# Nanobody edits at the surface of an archaeal SRP19

Target, the signal recognition particle 19 kDa protein (SRP19) of a Candidatus Bathyarchaeota archaeon: MRSLCKVFTVKLPGKAIVWLVYLDANLPRRLGRKVPKSLAIEAPTLSELTEACKRLKLEFQLREDARYPRIWWGRRGYIIVDKFASKSKLLKTLALEIRRLRNEKAEYGRR

Starting binder, a 112-residue nanobody: EVQLVESGGGLVQAGGSLRLSCVASGISEESDTMAWYRQPPGNERDWVATIGSVLIAYADSVKGRFTVSRDNAKNTLYLQMNSLEPEDTATYYCWDFKQRIWGQGTLVTVSS

The two are predicted to dock like this:
């Protein structure tokens, strides 16, 4: 039987695949990070990623248990989201929205 | 049935301007986010610009020259294209992310 290992990226018409590791500040680019470290997120979660999509009014599908091919032991999961921009701009937009989420939570905690 | 109809394309000299329109008809629900794409001859469809109630974004190759806008009362998406270059020659399509449909496209030819 042929290997059915997941390819690094699957490009869908009108949609993009966003792995959680793409945004992970603790990973080097060779292991999957796809945004500058200055924009990346420390210990990102799928909950944060999906909430960012909701706030940006983007439709998405969640895949919680998938393992990124090069990081079997690492953070799991990806989303399939409307490709509203180039992949690079899309990833940066999602990272920035997660930062906004975290800033809002930090403000609630200072009450 | 929902349809998107692009218009405003044509032949223009380099440095010129055009305004493209995309009219949505047969609407059952308004989409929040729409985009312009273009397909140069013999090439894949490339993203140009996106506009929604929260989002606005431009491809690097058109930033500063193109402006996306819309008139919700008329269900019309616009693309104002200034300082056109021969590399902008393409068929321009609008895309509705909710309806997941393309228009038929409008051809823009920029001569040098």
């Amino acid at each position: 039987m042929r290997s059915l290992c997941k390819v690094f990226t699957v490009k869908l018409p009108g949609k993009a695949i966003v792995w959680l590791v793409y945004l992970d500040a603790n990973l080097p680019r060779r292991l999957g990070r796809k945004v500058p470290k200055s924009l990346a997120i420390e210990a990102p979660t799928l909950s944060e990623l999906t909430e960012a999509c909701k706030r940006l009014k983007l439709e998405f599908q969640l895949r919680e248990d998938a393992r990124y091919p090069r990081i079997w032991w690492g953070r799991r999961g990806y989303i399939i989201v409307d490709k509203f921009a180039s992949k690079s701009k899309l990833l940066k937009t999602l990272a920035l929205e997660i930062r906004r989420l975290r800033n809002e939570k930090a403000e609630y905690g200072r009450r | 049935e929902v349809q998107l109809v692009e218009s405003g394309g044509g032949l223009v000299q380099a440095g010129g301007s055009l305004r493209l329109s995309c009219v949505a008809s047969g609407i059952s629900e308004e989409s929040d986010t729409m985009a312009w794409y273009r397909q140069p001859p013999g090439n894949e469809r490339d993203w140009v610009a996106t506009i929604g109630s929260v989002l606005i974004a431009y491809a690097d190759s058109v930033k500063g020259r193109f402006t996306v806008s819309r008139d919700n009362a008329k269900n019309t998406l616009y693309l104002q294209m200034n300082s056109l270059e021969p590399e902008d020659t393409a068929t321009y399509y609008c895309w509705d992310f909710k309806q997941r449909i393309w228009g038929q496209g409008t051809l823009v030819t920029v001569s040098s």

The site comprised three stretches of the target: V10–P13, L56–E59, and V81–S86 with the nearby helical residues K89 and T93. At the start, binder CDR1 and CDR2 lay against the L56–E59 stretch, CDR3 covered target D82–F84, and framework residues reached target F84–K89.

All structures were computed, and every effect on binding was a model's judgement of the interface rather than a measurement. Each mutant was compared with the template, the best design up to that point. Edits always refer to the binder, and numbering is sequential along each chain rather than by an antibody scheme.

## CDR1 and binder position 100

T33I was predicted to increase affinity. In CDR1, T33 had only grazed target K57, whereas I33 packed against target L58, although binder V54 lost its packing on K57. A nonpolar side chain probably suited the leucine better than threonine did. This mutant became the template.

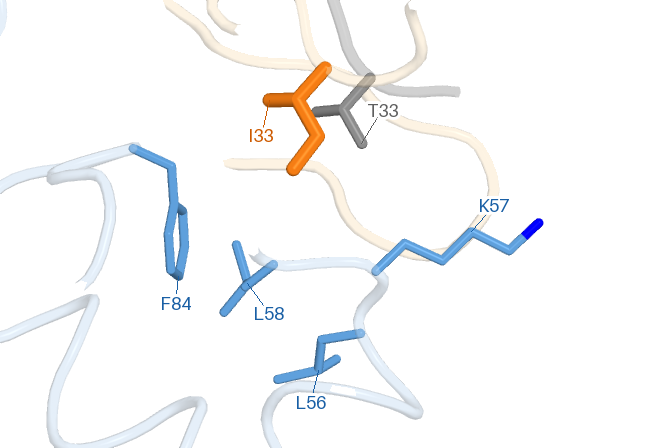
T33I near target L56, K57, L58 and F84, with the old side chain gray, the new one orange and target residues blue. In every panel, a dashed line is a polar contact in that particular model; the text follows the consensus of the predictions, so the two can differ.

Under D32I and R100T, modelled binding was impaired. Position 32 brushed target K57 both before and after. In CDR3, R100 had formed a salt bridge with target D82 while lying near the like charge of K15, and T100 kept no steady contact. Binder S53 also lost its hydrogen bond to target K57. The missing salt bridge was a plausible cause, though the edits were not separated.

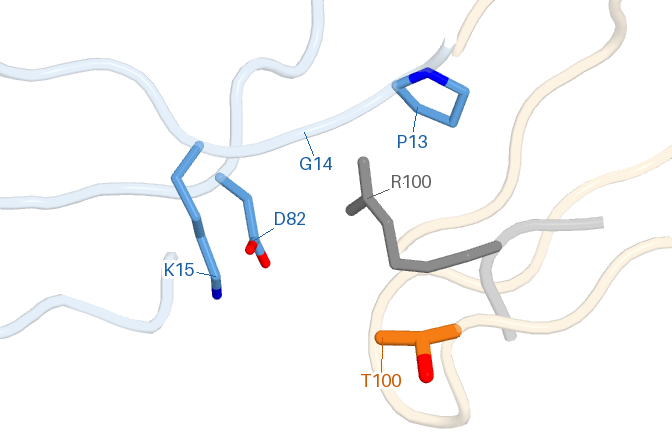
R100T with target P13, G14, K15 and D82.

Per the model, R100Y alone moved binding downward. The tyrosine merely skimmed target G14 and K15 and could not replace the salt bridge to D82. Pairing with that aspartate apparently outweighed any repulsion from K15.

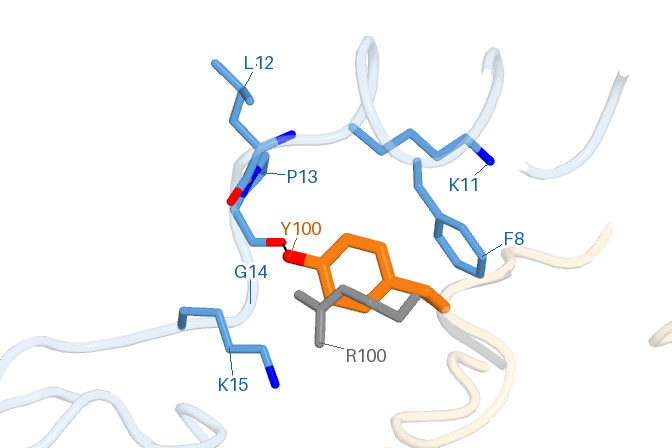
R100Y near target K11–K15, with the old binder laid onto the new pose.

## CDR2 and CDR3 around target K57 and F84

The mutant carrying S53E, A57L and R100K was a stronger predicted binder than the template. In CDR2, E53 packed on target K57 in place of the serine's hydrogen bond. Binder L57 reached the ring of target F84, where alanine had only grazed A85, and K100 preserved the salt bridge to target D82. Binder V54 and L55 gained packing on target K57 and L58, while binder K98 lost a salt bridge to target E59. Better cover of F84 may have helped, but no edit was isolated. All three were carried forward.

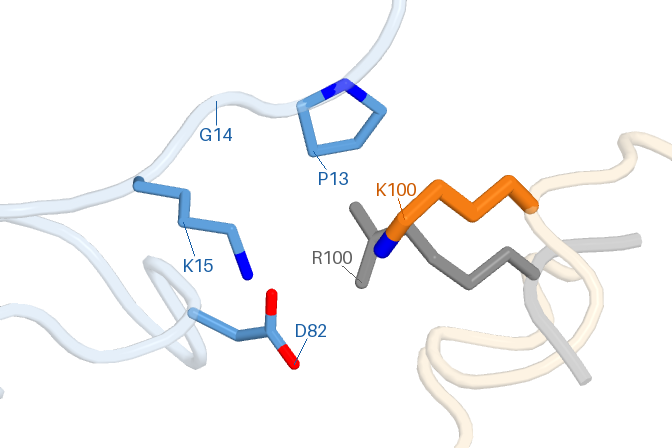
R100K with target P13, G14, K15 and D82.

With V54T and F97Y, computed affinity improved. In CDR3, F97 had packed on target D82, K83 and F84. Y97 kept that packing, extended it to L58 and E59, and hydrogen-bonded to the backbone of E59 and D82. The added hydroxyl seemed well suited to a hydrophobic patch edged by polar backbone groups.

T54 only brushed target L56, giving up the valine's packing on L56 and K57. Binder E53 now formed a salt bridge with target K57, and binder K100 added one with target E59 while packing on D82. The contacts pointed to the tyrosine, although the edits were tested together. Both entered the template.

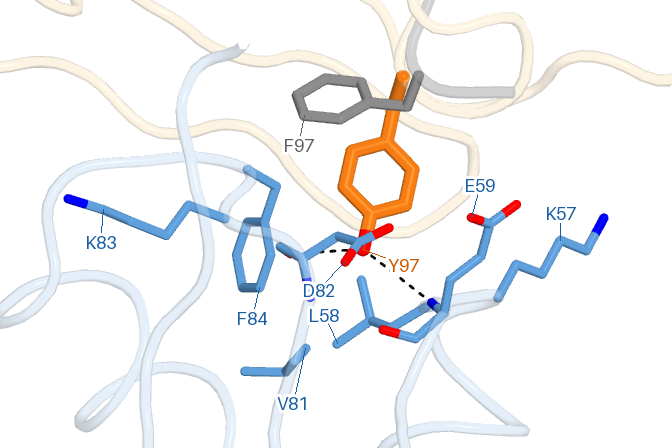
F97Y between target K57–E59 and V81–F84.

S28T, T54V and L57V together were expected to decrease affinity. Position 28 in CDR1 had no steady contact in either form, and V54 regained its packing on target L56 and K57. The shorter V57, however, barely reached target F84. Binder E53 lost its salt bridge, and Y97 exchanged its hydrogen bond to the target E59 backbone for one to K83. Looser packing around F84 may have offset the recovered contacts. The template was retained.

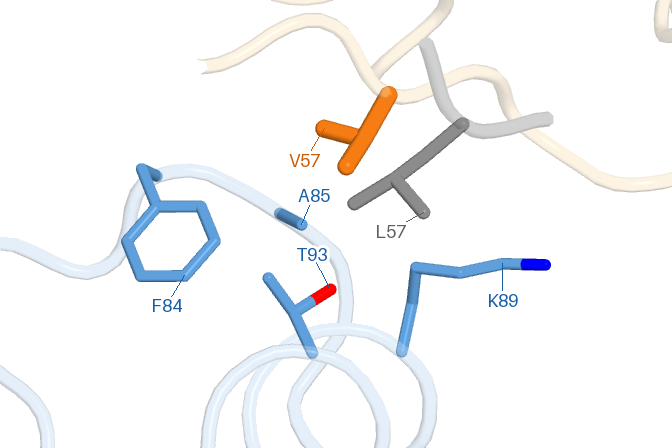
L57V with target F84, A85, K89 and T93.

## CDR3 and its neighbors across the site

Under L55I, W95E and Y97F, predicted binding was severely impaired. The model could not place this mutant with confidence, so its contacts could not be read. In the template, binder L55 had packed on target F84, and CDR3 residue W95 on target L12 and P13. Putting a carboxylate against that nonpolar patch and removing the Y97 hydroxyl were both plausible liabilities, but their shares were unknown.

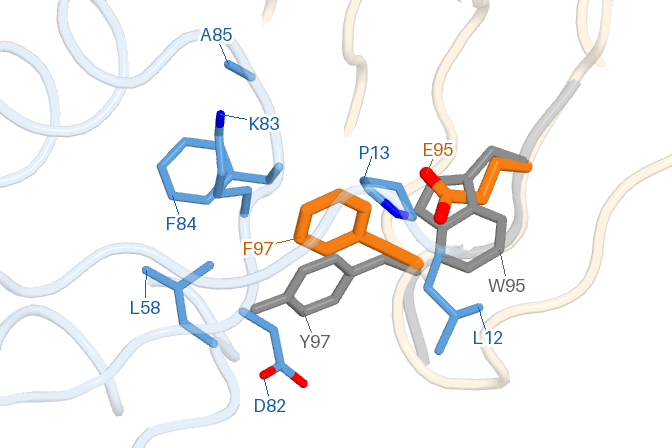
Y97F and W95E near target L12, P13, L58 and D82–A85, with the mutant laid onto the earlier design's pose.

After Y97K and K98E, modelled binding moved sharply downward. K97 packed only on target L58, losing the tyrosine's backbone hydrogen bonds and its cover of D82–F84. K98 had lightly touched target E59, whereas E98, now matching that residue's charge, made no steady contact. New contacts from binder Y37, W95 and W102 evidently did not compensate.

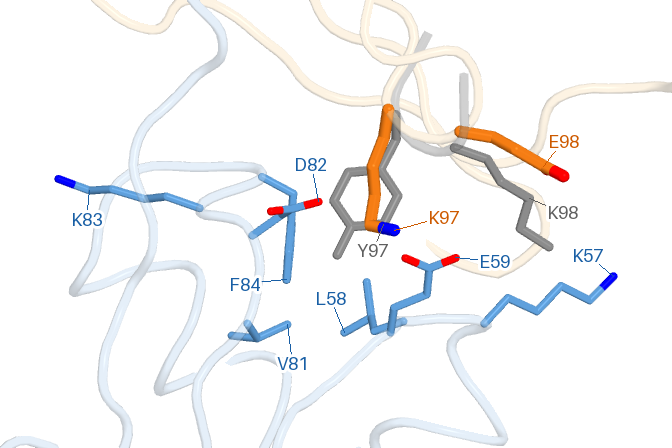
Y97K and K98E beside target K57–E59 and V81–F84.

The L57A, Y58E and W95Y mutant was a far weaker binder in the prediction. A57 no longer packed on target F84, and Y95 held target P13 but not L12. In CDR2, E58 only grazed target K89, as the tyrosine had, and formed no salt bridge despite its opposite charge. Thinner packing on both hydrophobic patches was a likely explanation.

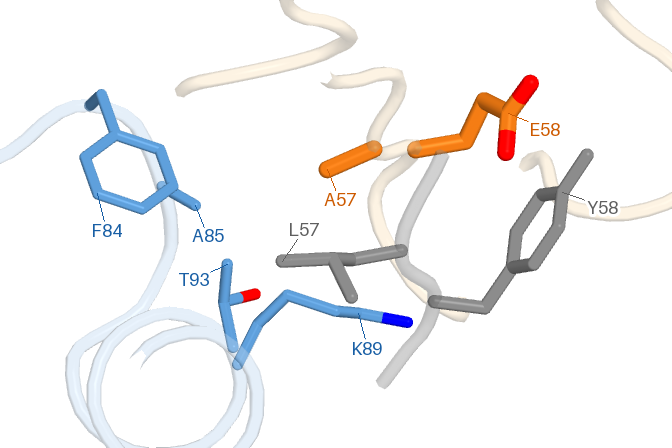
L57A and Y58E with target F84, A85, K89 and T93.

With D32Q, Y58F and Y97W, computed affinity worsened. Q32 lost the aspartate's packing on target K57, and F58 remained marginal at target K89. W97 still covered target D82–F84 and reached P13, but it lost L58, E59 and the backbone hydrogen bonds. A larger ring thus seemed an incomplete substitute for tyrosine, although D32Q may also have contributed.

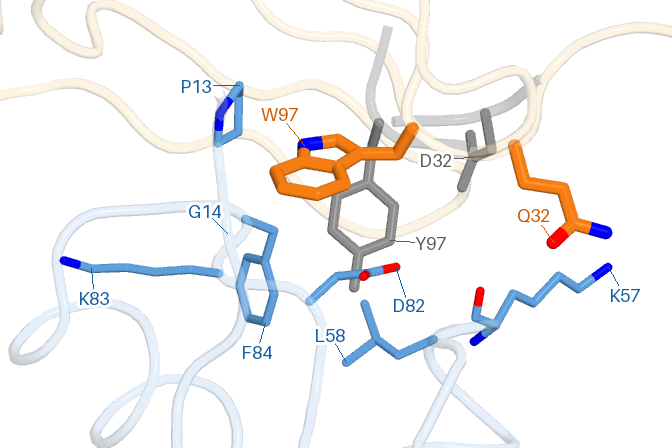
Y97W and D32Q with target P13, G14, K57, L58 and D82–F84.

## CDR1 position 28

S28A was predicted to leave affinity about where it was. Neither serine nor alanine made steady contact with the target, consistent with a position outside the interface. The template kept S28.

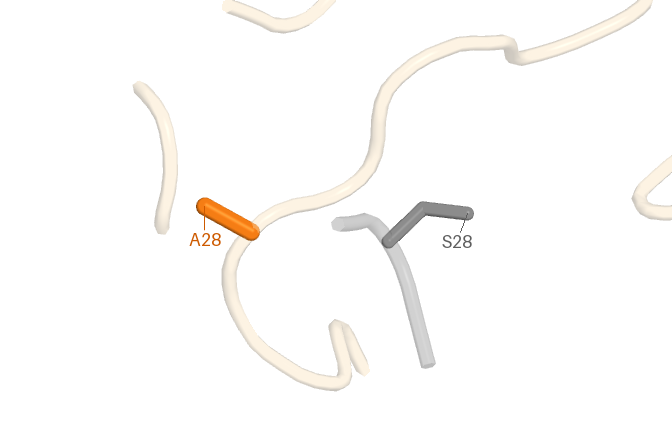
S28A, with the old binder laid onto the new pose and no target residue close enough to be drawn.

## The target F84 patch and its polar rim

Under L55M, Y58D and Y97R, modelled binding was greatly impaired. M55 packed on target F84 as leucine had, and D58 still only brushed target K89. R97 formed salt bridges with target E59 and D82, but gave up the backbone hydrogen bonds and the packing on L58 and F84. Binder K100 lost its own bridge to E59, suggesting that the arginine partly duplicated an existing role.

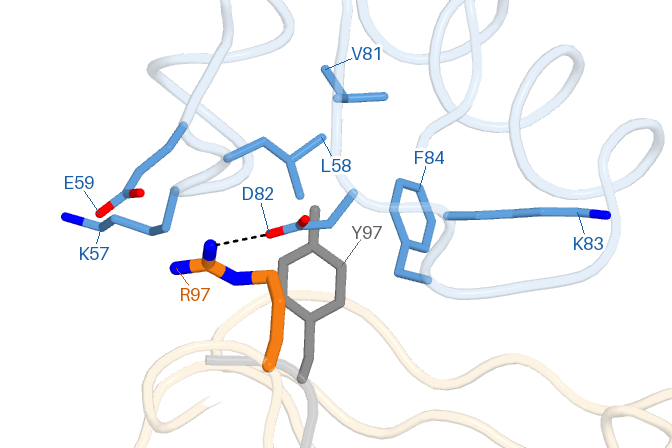
Y97R with target K57–E59 and V81–F84.

Per the model, T54V with L57W moved binding steeply downward. Position 54 stayed in slight contact with target L56. W57 left target F84 and lay against K89 and T93, hydrogen-bonding to the latter. The indole was perhaps too bulky for the leucine's place, and its new helix contacts did not appear to make up for the move.

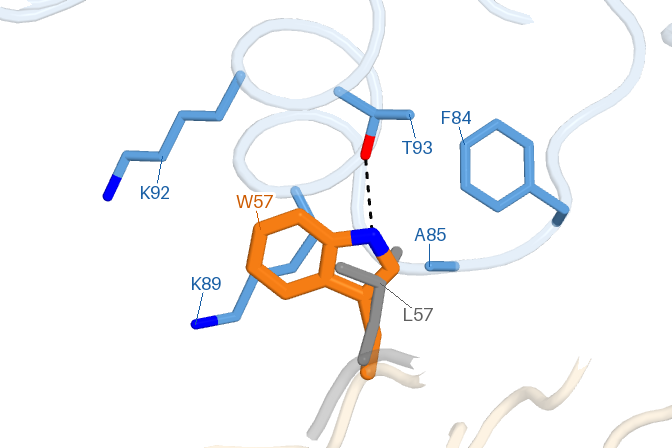
L57W with target F84, A85, K89, K92 and T93.

The Y97N and K98H mutant was a much weaker predicted binder than the template. H98 grazed target E59, just as lysine had. N97 packed only on target D82 and made none of the backbone hydrogen bonds. Asparagine offered a polar group, but probably lacked the reach and nonpolar surface to span this part of the site.

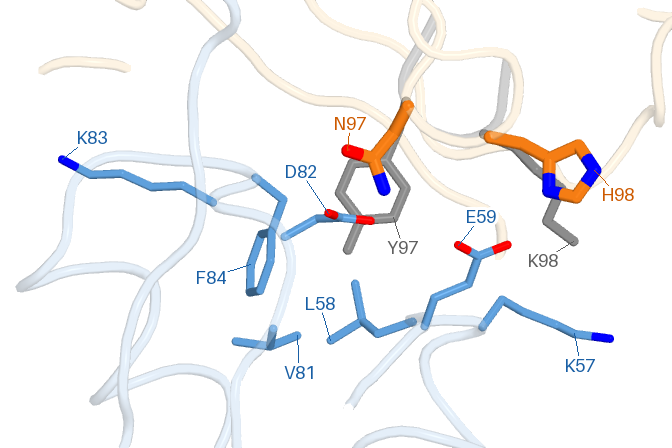
Y97N and K98H near target K57–E59 and V81–F84.

With T54W, computed affinity was roughly maintained. The large ring only skimmed target R55, L56 and K57, suggesting that this CDR2 position lay at an edge with room to spare. Binder K100 lost its salt bridge to target E59 at no evident net cost. The template kept T54.

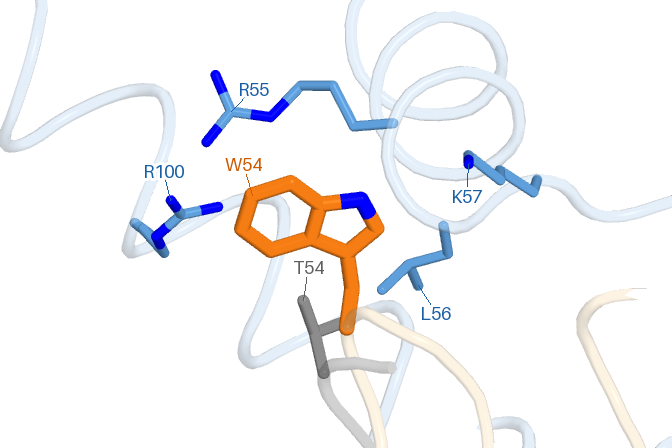
T54W beside target R55, L56 and K57.

Y97R alone was expected to decrease affinity greatly. The arginine again paired with target E59 and D82, displacing the K100 bridge to E59 and forfeiting the tyrosine's backbone hydrogen bonds and packing on L58 and F84. Binder W95 gained contact with F84, without rescuing the result. This isolated edit indicated that charge pairing could not stand in for the ring and its hydroxyl.

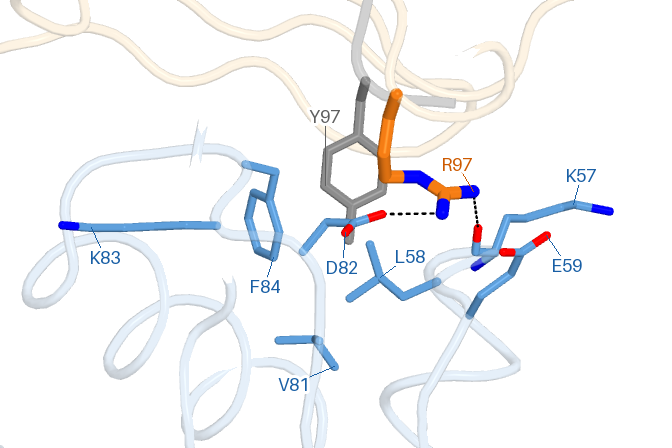
Y97R between target K57–E59 and V81–F84.

## The target L12–P13 loop

Under W95L, predicted binding was impaired. Leucine kept the packing on target P13 but lost L12, which binder K100 then contacted. Binder Y97 also lost target L58 and its hydrogen bonds to the E59 and D82 backbone, gaining one to K83 instead. The broad tryptophan ring may therefore have both covered the loop and helped to position Y97.

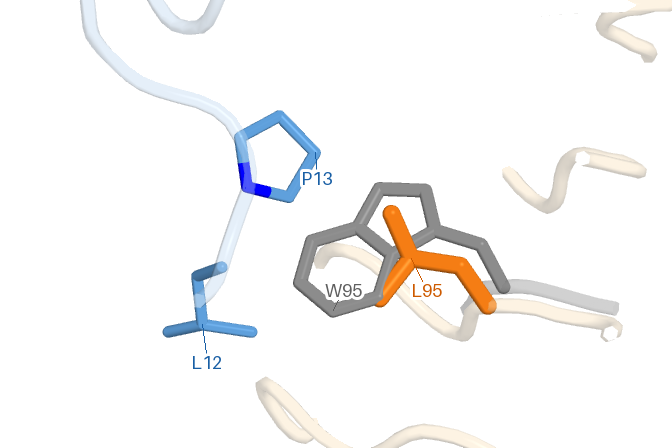
W95L with target L12 and P13.

## Packing around target L58 and F84

After I33V and Y97I, modelled binding moved far downward. I33 made only light contacts in this template, and V33 kept them apart from target F84. I97 packed on target D82 and F84 but missed L58 and E59, and its side chain could not form hydrogen bonds. Binder W102 also lost its hold on target V10 and K11. Hydrophobicity alone appeared insufficient at position 97, although I33V was not tested separately.

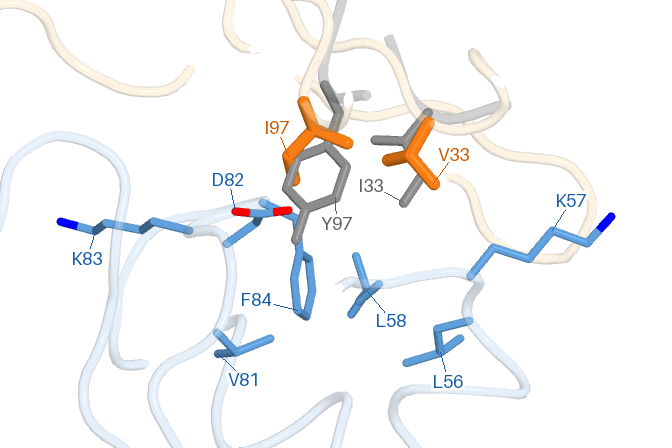
Y97I and I33V with target L56–L58 and V81–F84.

The L57F mutant was predicted to be a far weaker binder than the template. Like tryptophan, phenylalanine packed on target K89 and T93 instead of F84. Of the residues tried at binder position 57, only leucine packed on F84, suggesting that smaller side chains fell short and aromatic ones did not fit.

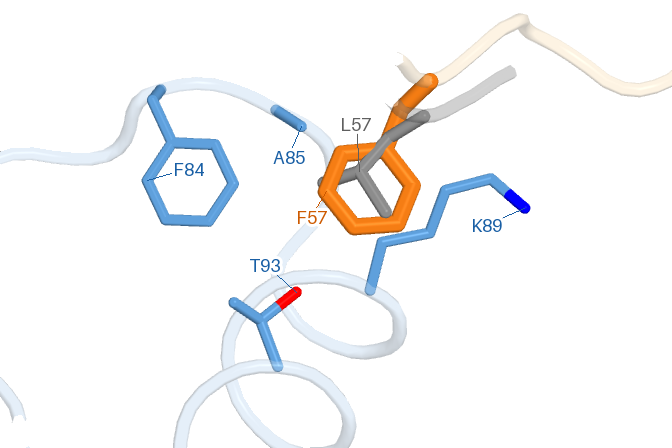
L57F with target F84, A85, K89 and T93.

## The complete interface

The best design carried T33I, S53E, V54T, A57L, F97Y and R100K. It was predicted to bind far better than the starting nanobody, with a confidently modelled interface.

Final sequence: EVQLVESGGGLVQAGGSLRLSCVASGISEESDIMAWYRQPPGNERDWVATIGETLILYADSVKGRFTVSRDNAKNTLYLQMNSLEPEDTATYYCWDYKQKIWGQGTLVTVSS

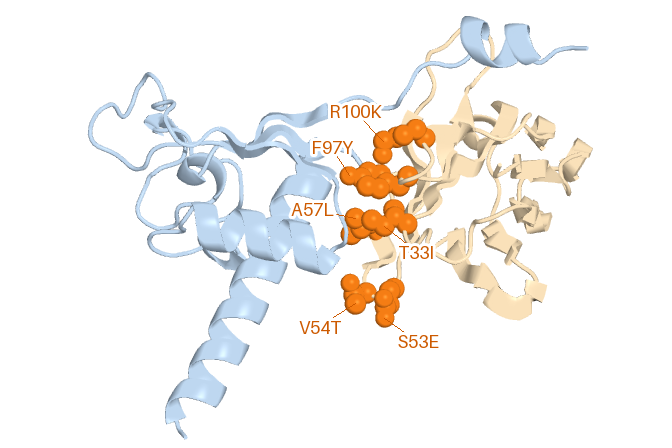
The whole final complex, with the target pale blue, the binder pale orange and side chains that differ from the start as orange spheres.

## What the target favored

The predictions favored close nonpolar packing around target F84, supplied by binder L55, L57 and Y97. Tyrosine suited position 97 best, as it spanned target L58–E59 and D82–F84 and hydrogen-bonded to both stretches of backbone. Leucine was the preferred size at position 57, tryptophan at position 95 covered target L12 and P13, and isoleucine was preferred to threonine at position 33.

Around this core, the favored design placed a positive side chain at position 100 against target D82 and E59, and acidic E53 and D60 against target K57 and K89. Framework residues Y37, W47 and W102, along with T50 in CDR2, completed the interface but were never varied. Positions 28 and 54 tolerated S28A and T54W.

The predictions argued against aromatic residues at binder position 57, a smaller side chain at 95 and loss of the positive charge at 100. They also consistently disfavored mutants that replaced Y97, even when the replacement made new salt bridges.